User: How does this 90-residue minibinder sit on its target, a flagella basal body P-ring formation protein FlgA C-terminal domain-containing protein from Candidatus Pelagibacterales?

Target, possibly a single domain: MNILKAILNIFLSKESIFNNLEARMIMIDESNFNKTNLTLGNTFKVNENIKIKNFKEKIIIDNLTVVVTNNKGKIIGYITKNELTYS

Starting design: SKELEKLAKKIEKLMRKIAEKTGVAEYAPILVNLFKIGFEDVKREGKSLKKFLKDIIQILKEVVKEKGGDKELLEELEEVEEEVEEVENN

Here is the predicted structure of the unmutated complex.
């Protein structure tokens, strides 16, 4: 995703662009997230470059917390319903 | 550079102000986050931070023009653009 194009389209309220943002663009940084209630059963792991459209139903319908990893498998962030409110 | 970091913070504040003035204040957090990610990506990849900031300013001008052409906002954007242009090329 081209970040410049994403910024323009969001300003112009082209909502379909939110689905094409990457997980790393909307996540809460790993250090800022409260992990107290996370379990293997309530999480779903994705790569940082995966588009929102490919996992948003896991959050909205399945009520899971998405765990974002870099290409080496290190956890770098989290996505909940709150991070999807703007889309 | 340290000068470009300071100018990036000015642009961030302008993004919030523009989002409020153009009716998308609710999108300000994600817009600012995208800007920060883009700035860090450019810095990490060794690309021109000056060019990135100029490109962002042009997008902000386009948005302001499409959303009523607020002259005060356009003047602020032109002032920041001149400041970015004056920084030594990186």
């Amino acid at each position: 995703m081209n970040i410049l194009k994403a910024i323009l389209n969001i300003f112009l309220s082209k909502e379909s662009i939110f689905n094409n943002l990457e997980a790393r663009m909307i996540m809460i940084d790993e250090s800022n997230f409260n992990k107290t209630n996370l379990t293997l059963g309530n999480t779903f792991k994705v790569n940082e470059n995966i588009k929102i459209k490919n996992f948003k139903e896991k959050i909205i319908i399945d009520n899971l917390t998405v765990v974002v990893t870099n290409n080496k498998g290190k956890i770098i962030g989290y996505i909940t319903k709150n991070e999807l409110t703007y889309s | 550079s340290k000068e470009l970091e300071k100018l990036a913070k000015k642009i961030e504040k302008l993004m919030r102000k523009i989002a409020e003035k153009t009716g998308v204040a609710e999108y300000a957090p994600i817009l600012v986050n995208l800007f920060k990610i883009g700035f860090e990506d450019v810095k990490r990849e060794g690309k021109s931070l000056k060019k990135f900031l100029k490109d962002i300013i042009q997008i902000l001008k386009e948005v302001v023009k499409e959303k009523g052409g607020d002259k005060e906002l356009l003047e602020e954007l032109e002032e920041v653009e001149e400041e970015v242009e004056e920084v030594e090329n990186n």

Model: Mainly through helices 2 and 3. Helix 2 lies against target residues including I7, I10 and M25, and its D41 forms a salt bridge with target R24. Helix 3 covers target L4 and L8, while side chains from helices 1, 2 and 3 surround target F11. All structures and outcomes here are computed predictions, untested by experiment.

User: The first step is I30L/N33K/I59V. In helix 2, binder I30 touches target F18 and I26, and N33 hydrogen-bonds to target M25's backbone. In helix 3, I59 meets target L4 and L8. Does predicted affinity go up or down?

Model: Up, making this the current lead. L30 meets target I10, L21 and Y86, with a backbone hydrogen bond to Y86. K33 bonds to the backbones of target M25 and M27, and V59 keeps the same partners. The added hydrogen bonds may help, but no single edit can take the credit.

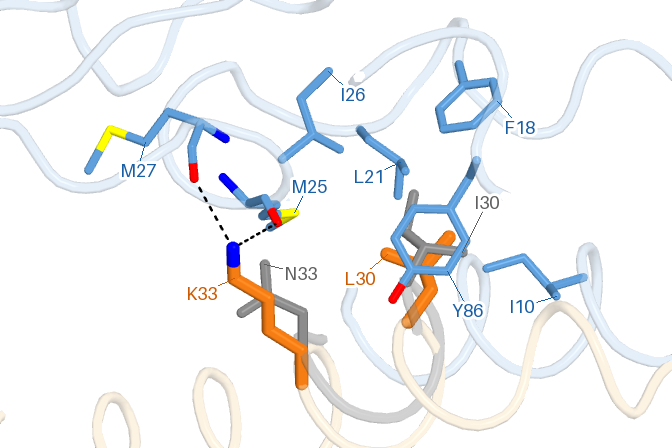
I30L/N33K, with old side chains gray, new ones orange, and target residues, including I10, M25, M27 and Y86, blue. Here and below, any dashes link polar atoms that lie close in one sampled model; some don't hold up in repeat predictions, and the text doesn't count them.

User: Binder D55, in helix 3, rests against target L4. Does D55F improve predicted binding?

Model: No, it makes it worse. F55 still touches target L4, and binder I37 gains target I3, so the contacts don't explain the decline.

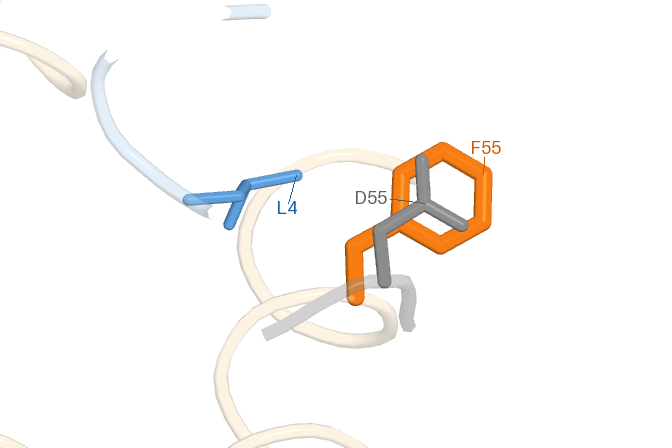
D55F beside target L4.

User: Binder Y27, in helix 2, touches target I10, I17 and Y86. For Y27K, which way does modelled binding move?

Model: Neither way, so Y27 stays. K27 keeps target I10 and hydrogen-bonds to target S13, which may offset the lost ring contacts.

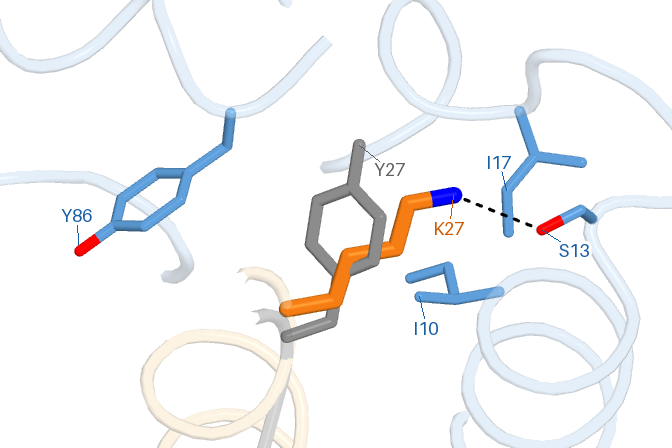
Y27K with target I10, S13, I17 and Y86.

User: Binder M15, in helix 1, leans on target F11. Does M15I push predicted affinity up or down?

Model: Neither direction, it seems, and the edit is dropped. I15 only grazes F11, suggesting that close contact from this position matters little.

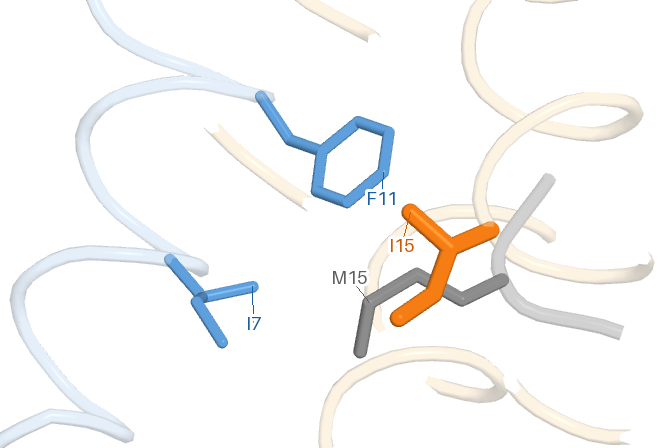
M15I near target I7 and F11.

User: Binder D41, in helix 2, pairs with target R24. Does D41E improve computed binding?

Model: No, it worsens it. The variant cannot be placed reliably, so its contacts are unknown. Glutamate keeps the charge but adds a methylene, which may suit this site poorly.

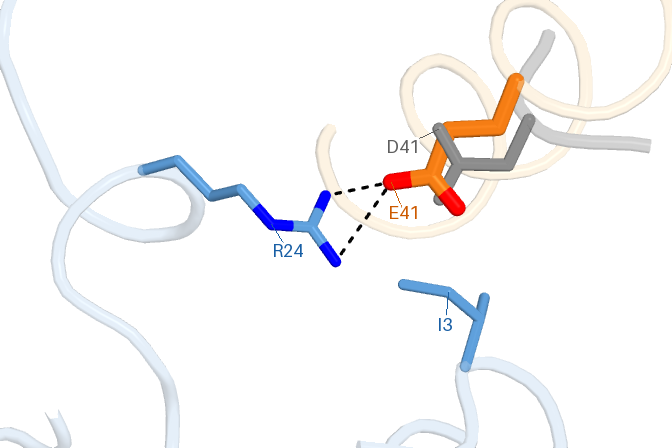
D41E with target I3 and R24.

User: Binder L34, in helix 2, touches target I7, L21 and M25. In helix 3, L60 meets target F11 and E62 meets target L8. For L34Y/L60F/E62V, indicate the direction of any predicted change in binding.

Model: Steeply downward, with no dependable bound arrangement. Two new aromatic rings may overcrowd the interface, though the three edits cannot be judged separately.

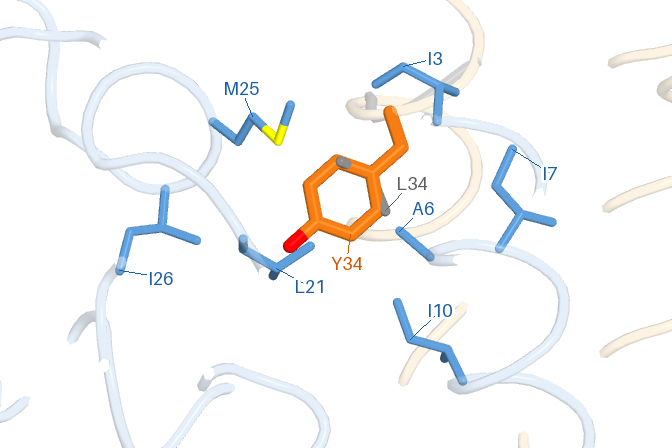
L34Y laid onto the earlier design's pose, among target residues including I7, L21 and M25.

User: Binder K33 bonds to the backbones of target M25 and M27. I'd welcome your opinion on whether K33R raises or lowers expected affinity.

Model: Neither, apparently, so K33 remains. R33 bonds to the backbones of target R24 and M25 and forms a salt bridge with target D29. Contacts with target I17 and L12 are lost elsewhere, perhaps cancelling any gain.

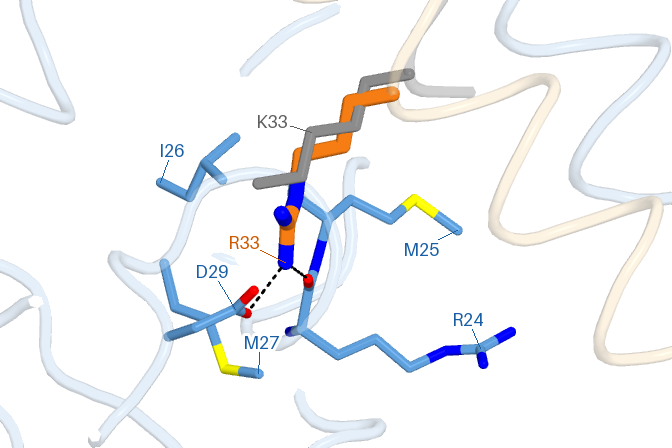
K33R with target R24, M25, M27 and D29.

User: Back to binder L34, against target I7, L21 and M25. Does L34V improve predicted binding?

Model: Yes, and it joins the current lead. V34 keeps target I7 and M25 and trades L21 for I3. Binder I37 also gains target R24, and binder F52 gains target I3. The smaller side chain plausibly lets its neighbours settle closer to the target.

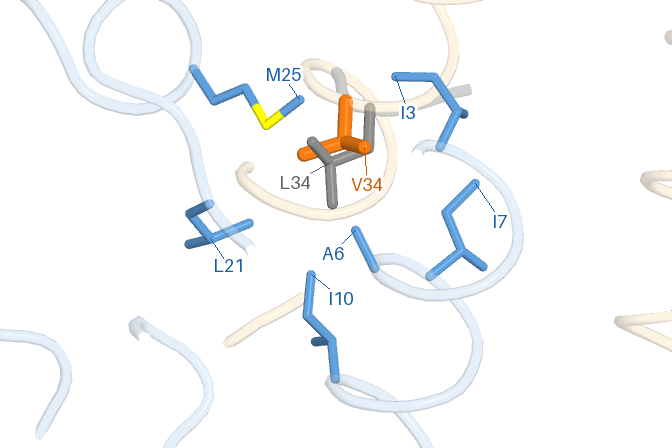
L34V among target I3, I7, L21 and M25.

User: Binder L30 touches target I10, L21 and Y86. For L30W, what is the direction of any change?

Model: Downward: predicted binding deteriorates. W30 spreads over target I17, F18, L21, I26, L84 and Y86 but leaves I10. Its bulky ring may fit less comfortably despite reaching further.

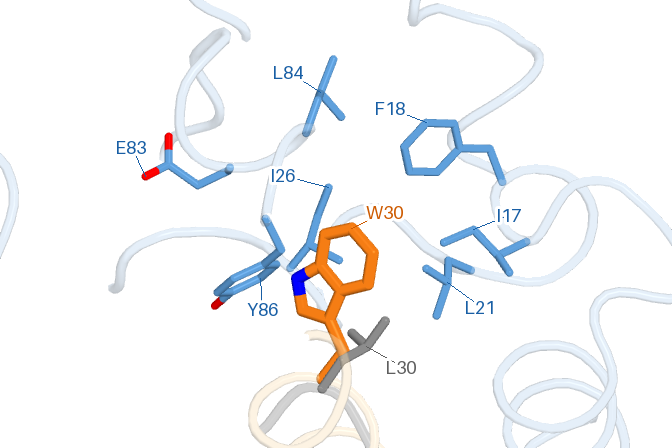
L30W with target I17, F18, L21, I26, L84 and Y86.

User: Binder L31, in helix 2, nestles among target I7, I10 and F11. Does L31F send modelled affinity up or down?

Model: Far down. No trustworthy placement emerges, possibly because the rigid ring is too large for this hydrophobic pocket.

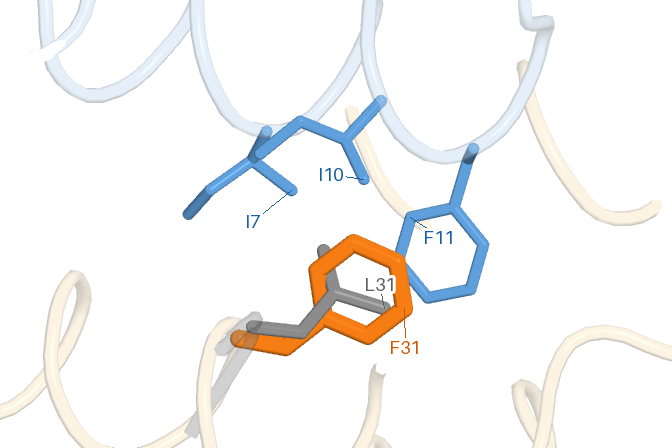
L31F with target I7, I10 and F11.

User: Binder I18, in helix 1, also touches target F11. Does I18V improve predicted binding?

Model: No, it's roughly neutral, and I18 stays. V18 still reaches F11, so the extra carbon seems dispensable.

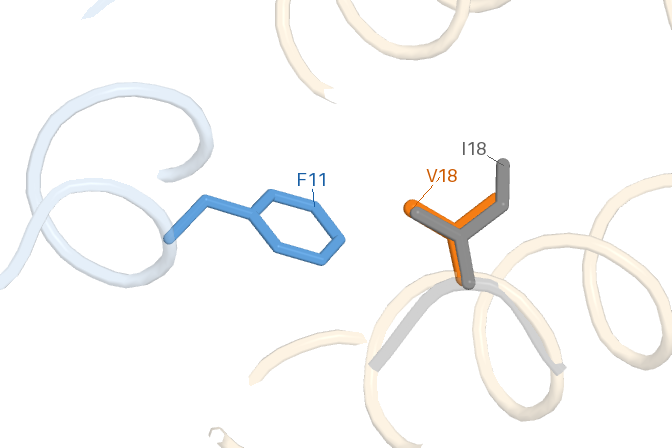
I18V beside target F11.

User: Binder Y27 still lies against target I10, I17 and Y86. For Y27R, which way does computed binding go?

Model: Upward, and this becomes the current lead. R27 touches target I10 and hydrogen-bonds to its backbone and to target S13. A flexible hydrogen-bond donor may suit the exposed polar groups where this target helix ends.

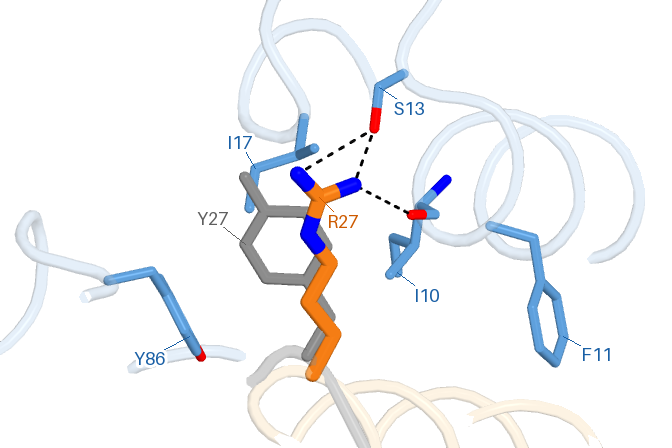
Y27R with target I10, S13, I17 and Y86.

User: In this lead, binder D41 still bridges to target R24. Does D41E now push predicted affinity up or down?

Model: Sharply down, although E41 keeps the salt bridge. Binder R27 shifts its S13 bond to that target residue's backbone and gains target I17, while binder L30 loses target Y86. The longer acid may nudge helix 2 out of position.

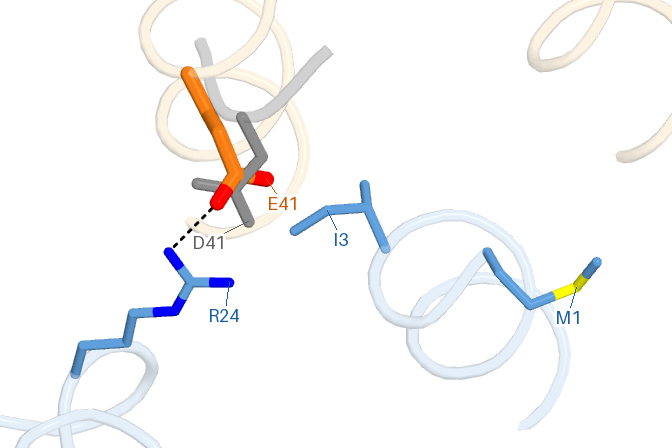
D41E with target M1, I3 and R24.

User: Binder R27 touches target I10 and bonds to its backbone and to target S13. Does R27K improve modelled binding?

Model: Yes, so K27 enters the current lead. It keeps the I10 contact and S13 bond but loses the backbone bond, so the contacts don't explain the gain. Lysine only matched tyrosine before L34V, which hints that its value depends on the surrounding design.

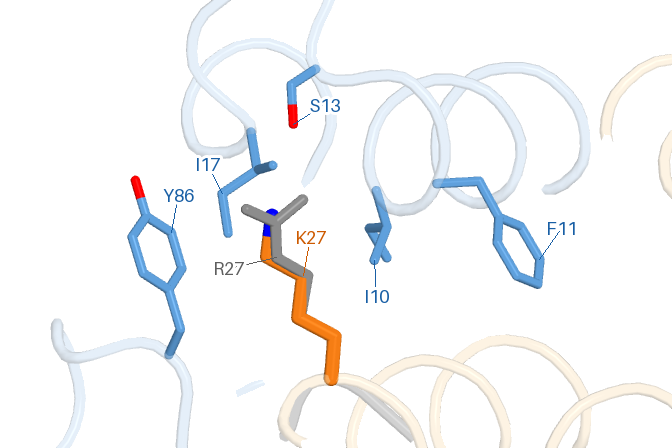
R27K with target I10, S13, I17 and Y86.

User: Binder E40, in helix 2, has no lasting contact with the target. For E40K, indicate any shift in expected binding.

Model: No directional change, and E40 stays. K40 doesn't engage the target either, probably explaining why the charge reversal is tolerated.

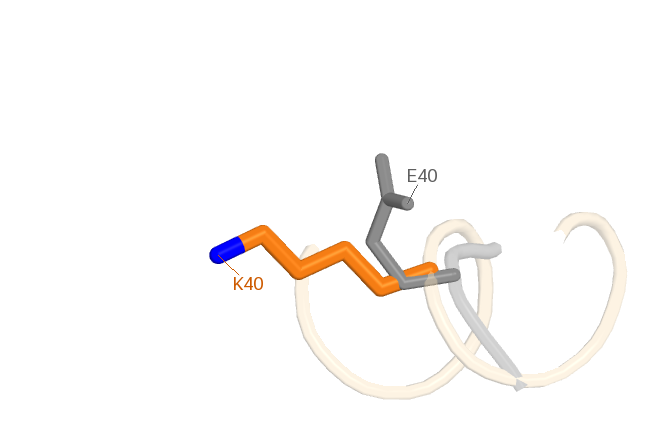
E40K, with no target residue close enough to draw.

User: Binder P29, early in helix 2, also lacks a consistent target partner. Does P29D move predicted affinity up or down?

Model: Down, by a lot. The aspartate finds no stable partner, and binder E66 and K67 lose target L12. Proline may help shape the start of the helix, or the new charge may be unwelcome; the contacts don't settle it.

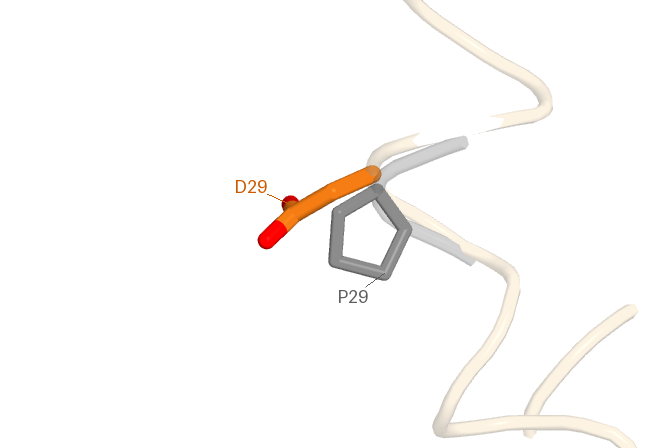
P29D, with no target residue within drawing range.

User: With K27 in place, binder D41 remains paired with target R24. Does D41E improve computed binding here?

Model: No, it makes it much worse. E41 retains the bridge, while binder K67 loses target L12. Glutamate has now fared poorly in three backgrounds, suggesting that side-chain length matters even when the charges pair.

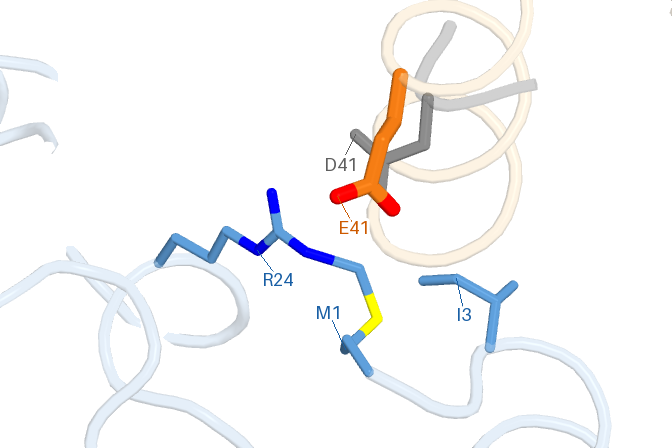
D41E near target M1, I3 and R24.

User: Binder L31 sits among target I7, I10 and F11. For L31V, which way does predicted binding change?

Model: It holds about level, so L31 stays. V31 reaches the same residues. The pocket seems to tolerate a slightly smaller branched side chain far better than phenylalanine.

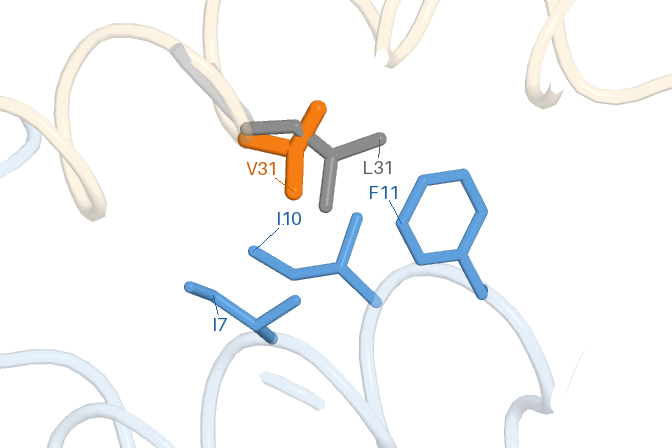
L31V with target I7, I10 and F11.

User: Binder K27 touches target I10 and bonds to target S13, binder L31 meets target I7, I10 and F11, and E75, in binder helix 4, has no regular target contact. Does K27R/L31A/E75K push modelled affinity up or down?

Model: Down, so the current lead stands. R27 touches target I10 and bonds to the backbones of I10 and S13. A31 retains only target F11, binder V34 picks up target I10, and K75 stays unengaged. Alanine may underfill the pocket, but this step also undoes a favorable edit, so the blame cannot be assigned.

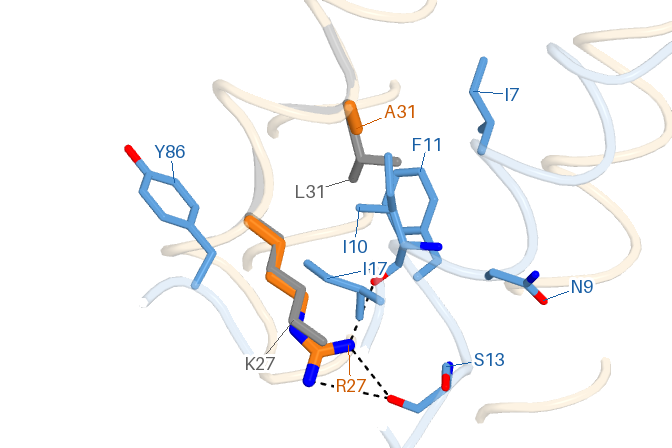
K27R/L31A with target I7, I10, F11 and S13.

User: Which design comes out best overall?

Model: The one carrying Y27K/I30L/N33K/L34V/I59V. It is predicted to bind far better than the start, with a confidently modelled interface.

Final design: SKELEKLAKKIEKLMRKIAEKTGVAEKAPLLVKVFKIGFEDVKREGKSLKKFLKDIIQVLKEVVKEKGGDKELLEELEEVEEEVEEVENN

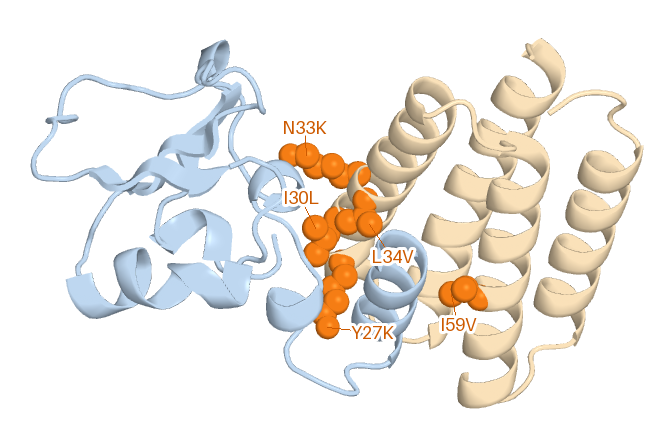
The whole final complex, target pale blue and binder pale orange, with side chains that differ from the start as orange spheres.

User: What does this target want from a binder?

Model: The predictions favor modestly sized hydrophobic side chains along the target helix spanning I3 to L12 and around target L21 and M25. On binder helix 2, that means leucine at 30, leucine or valine at 31, and valine at 34. Binder F52, I56, V59, L60 and V63 complete the hydrophobic face from helix 3.

Around that face, they favor polar anchors: lysine at 27 for target S13, lysine or arginine at 33 for the target backbone near M25, and aspartate at 41 for target R24.

They favor keeping binder P29 and avoiding glutamate at 41, tryptophan at 30, and phenylalanine at 31 or 55. Alanine at 31 and aromatic rings at 34 and 60 are also suspect, though they appear only alongside other edits.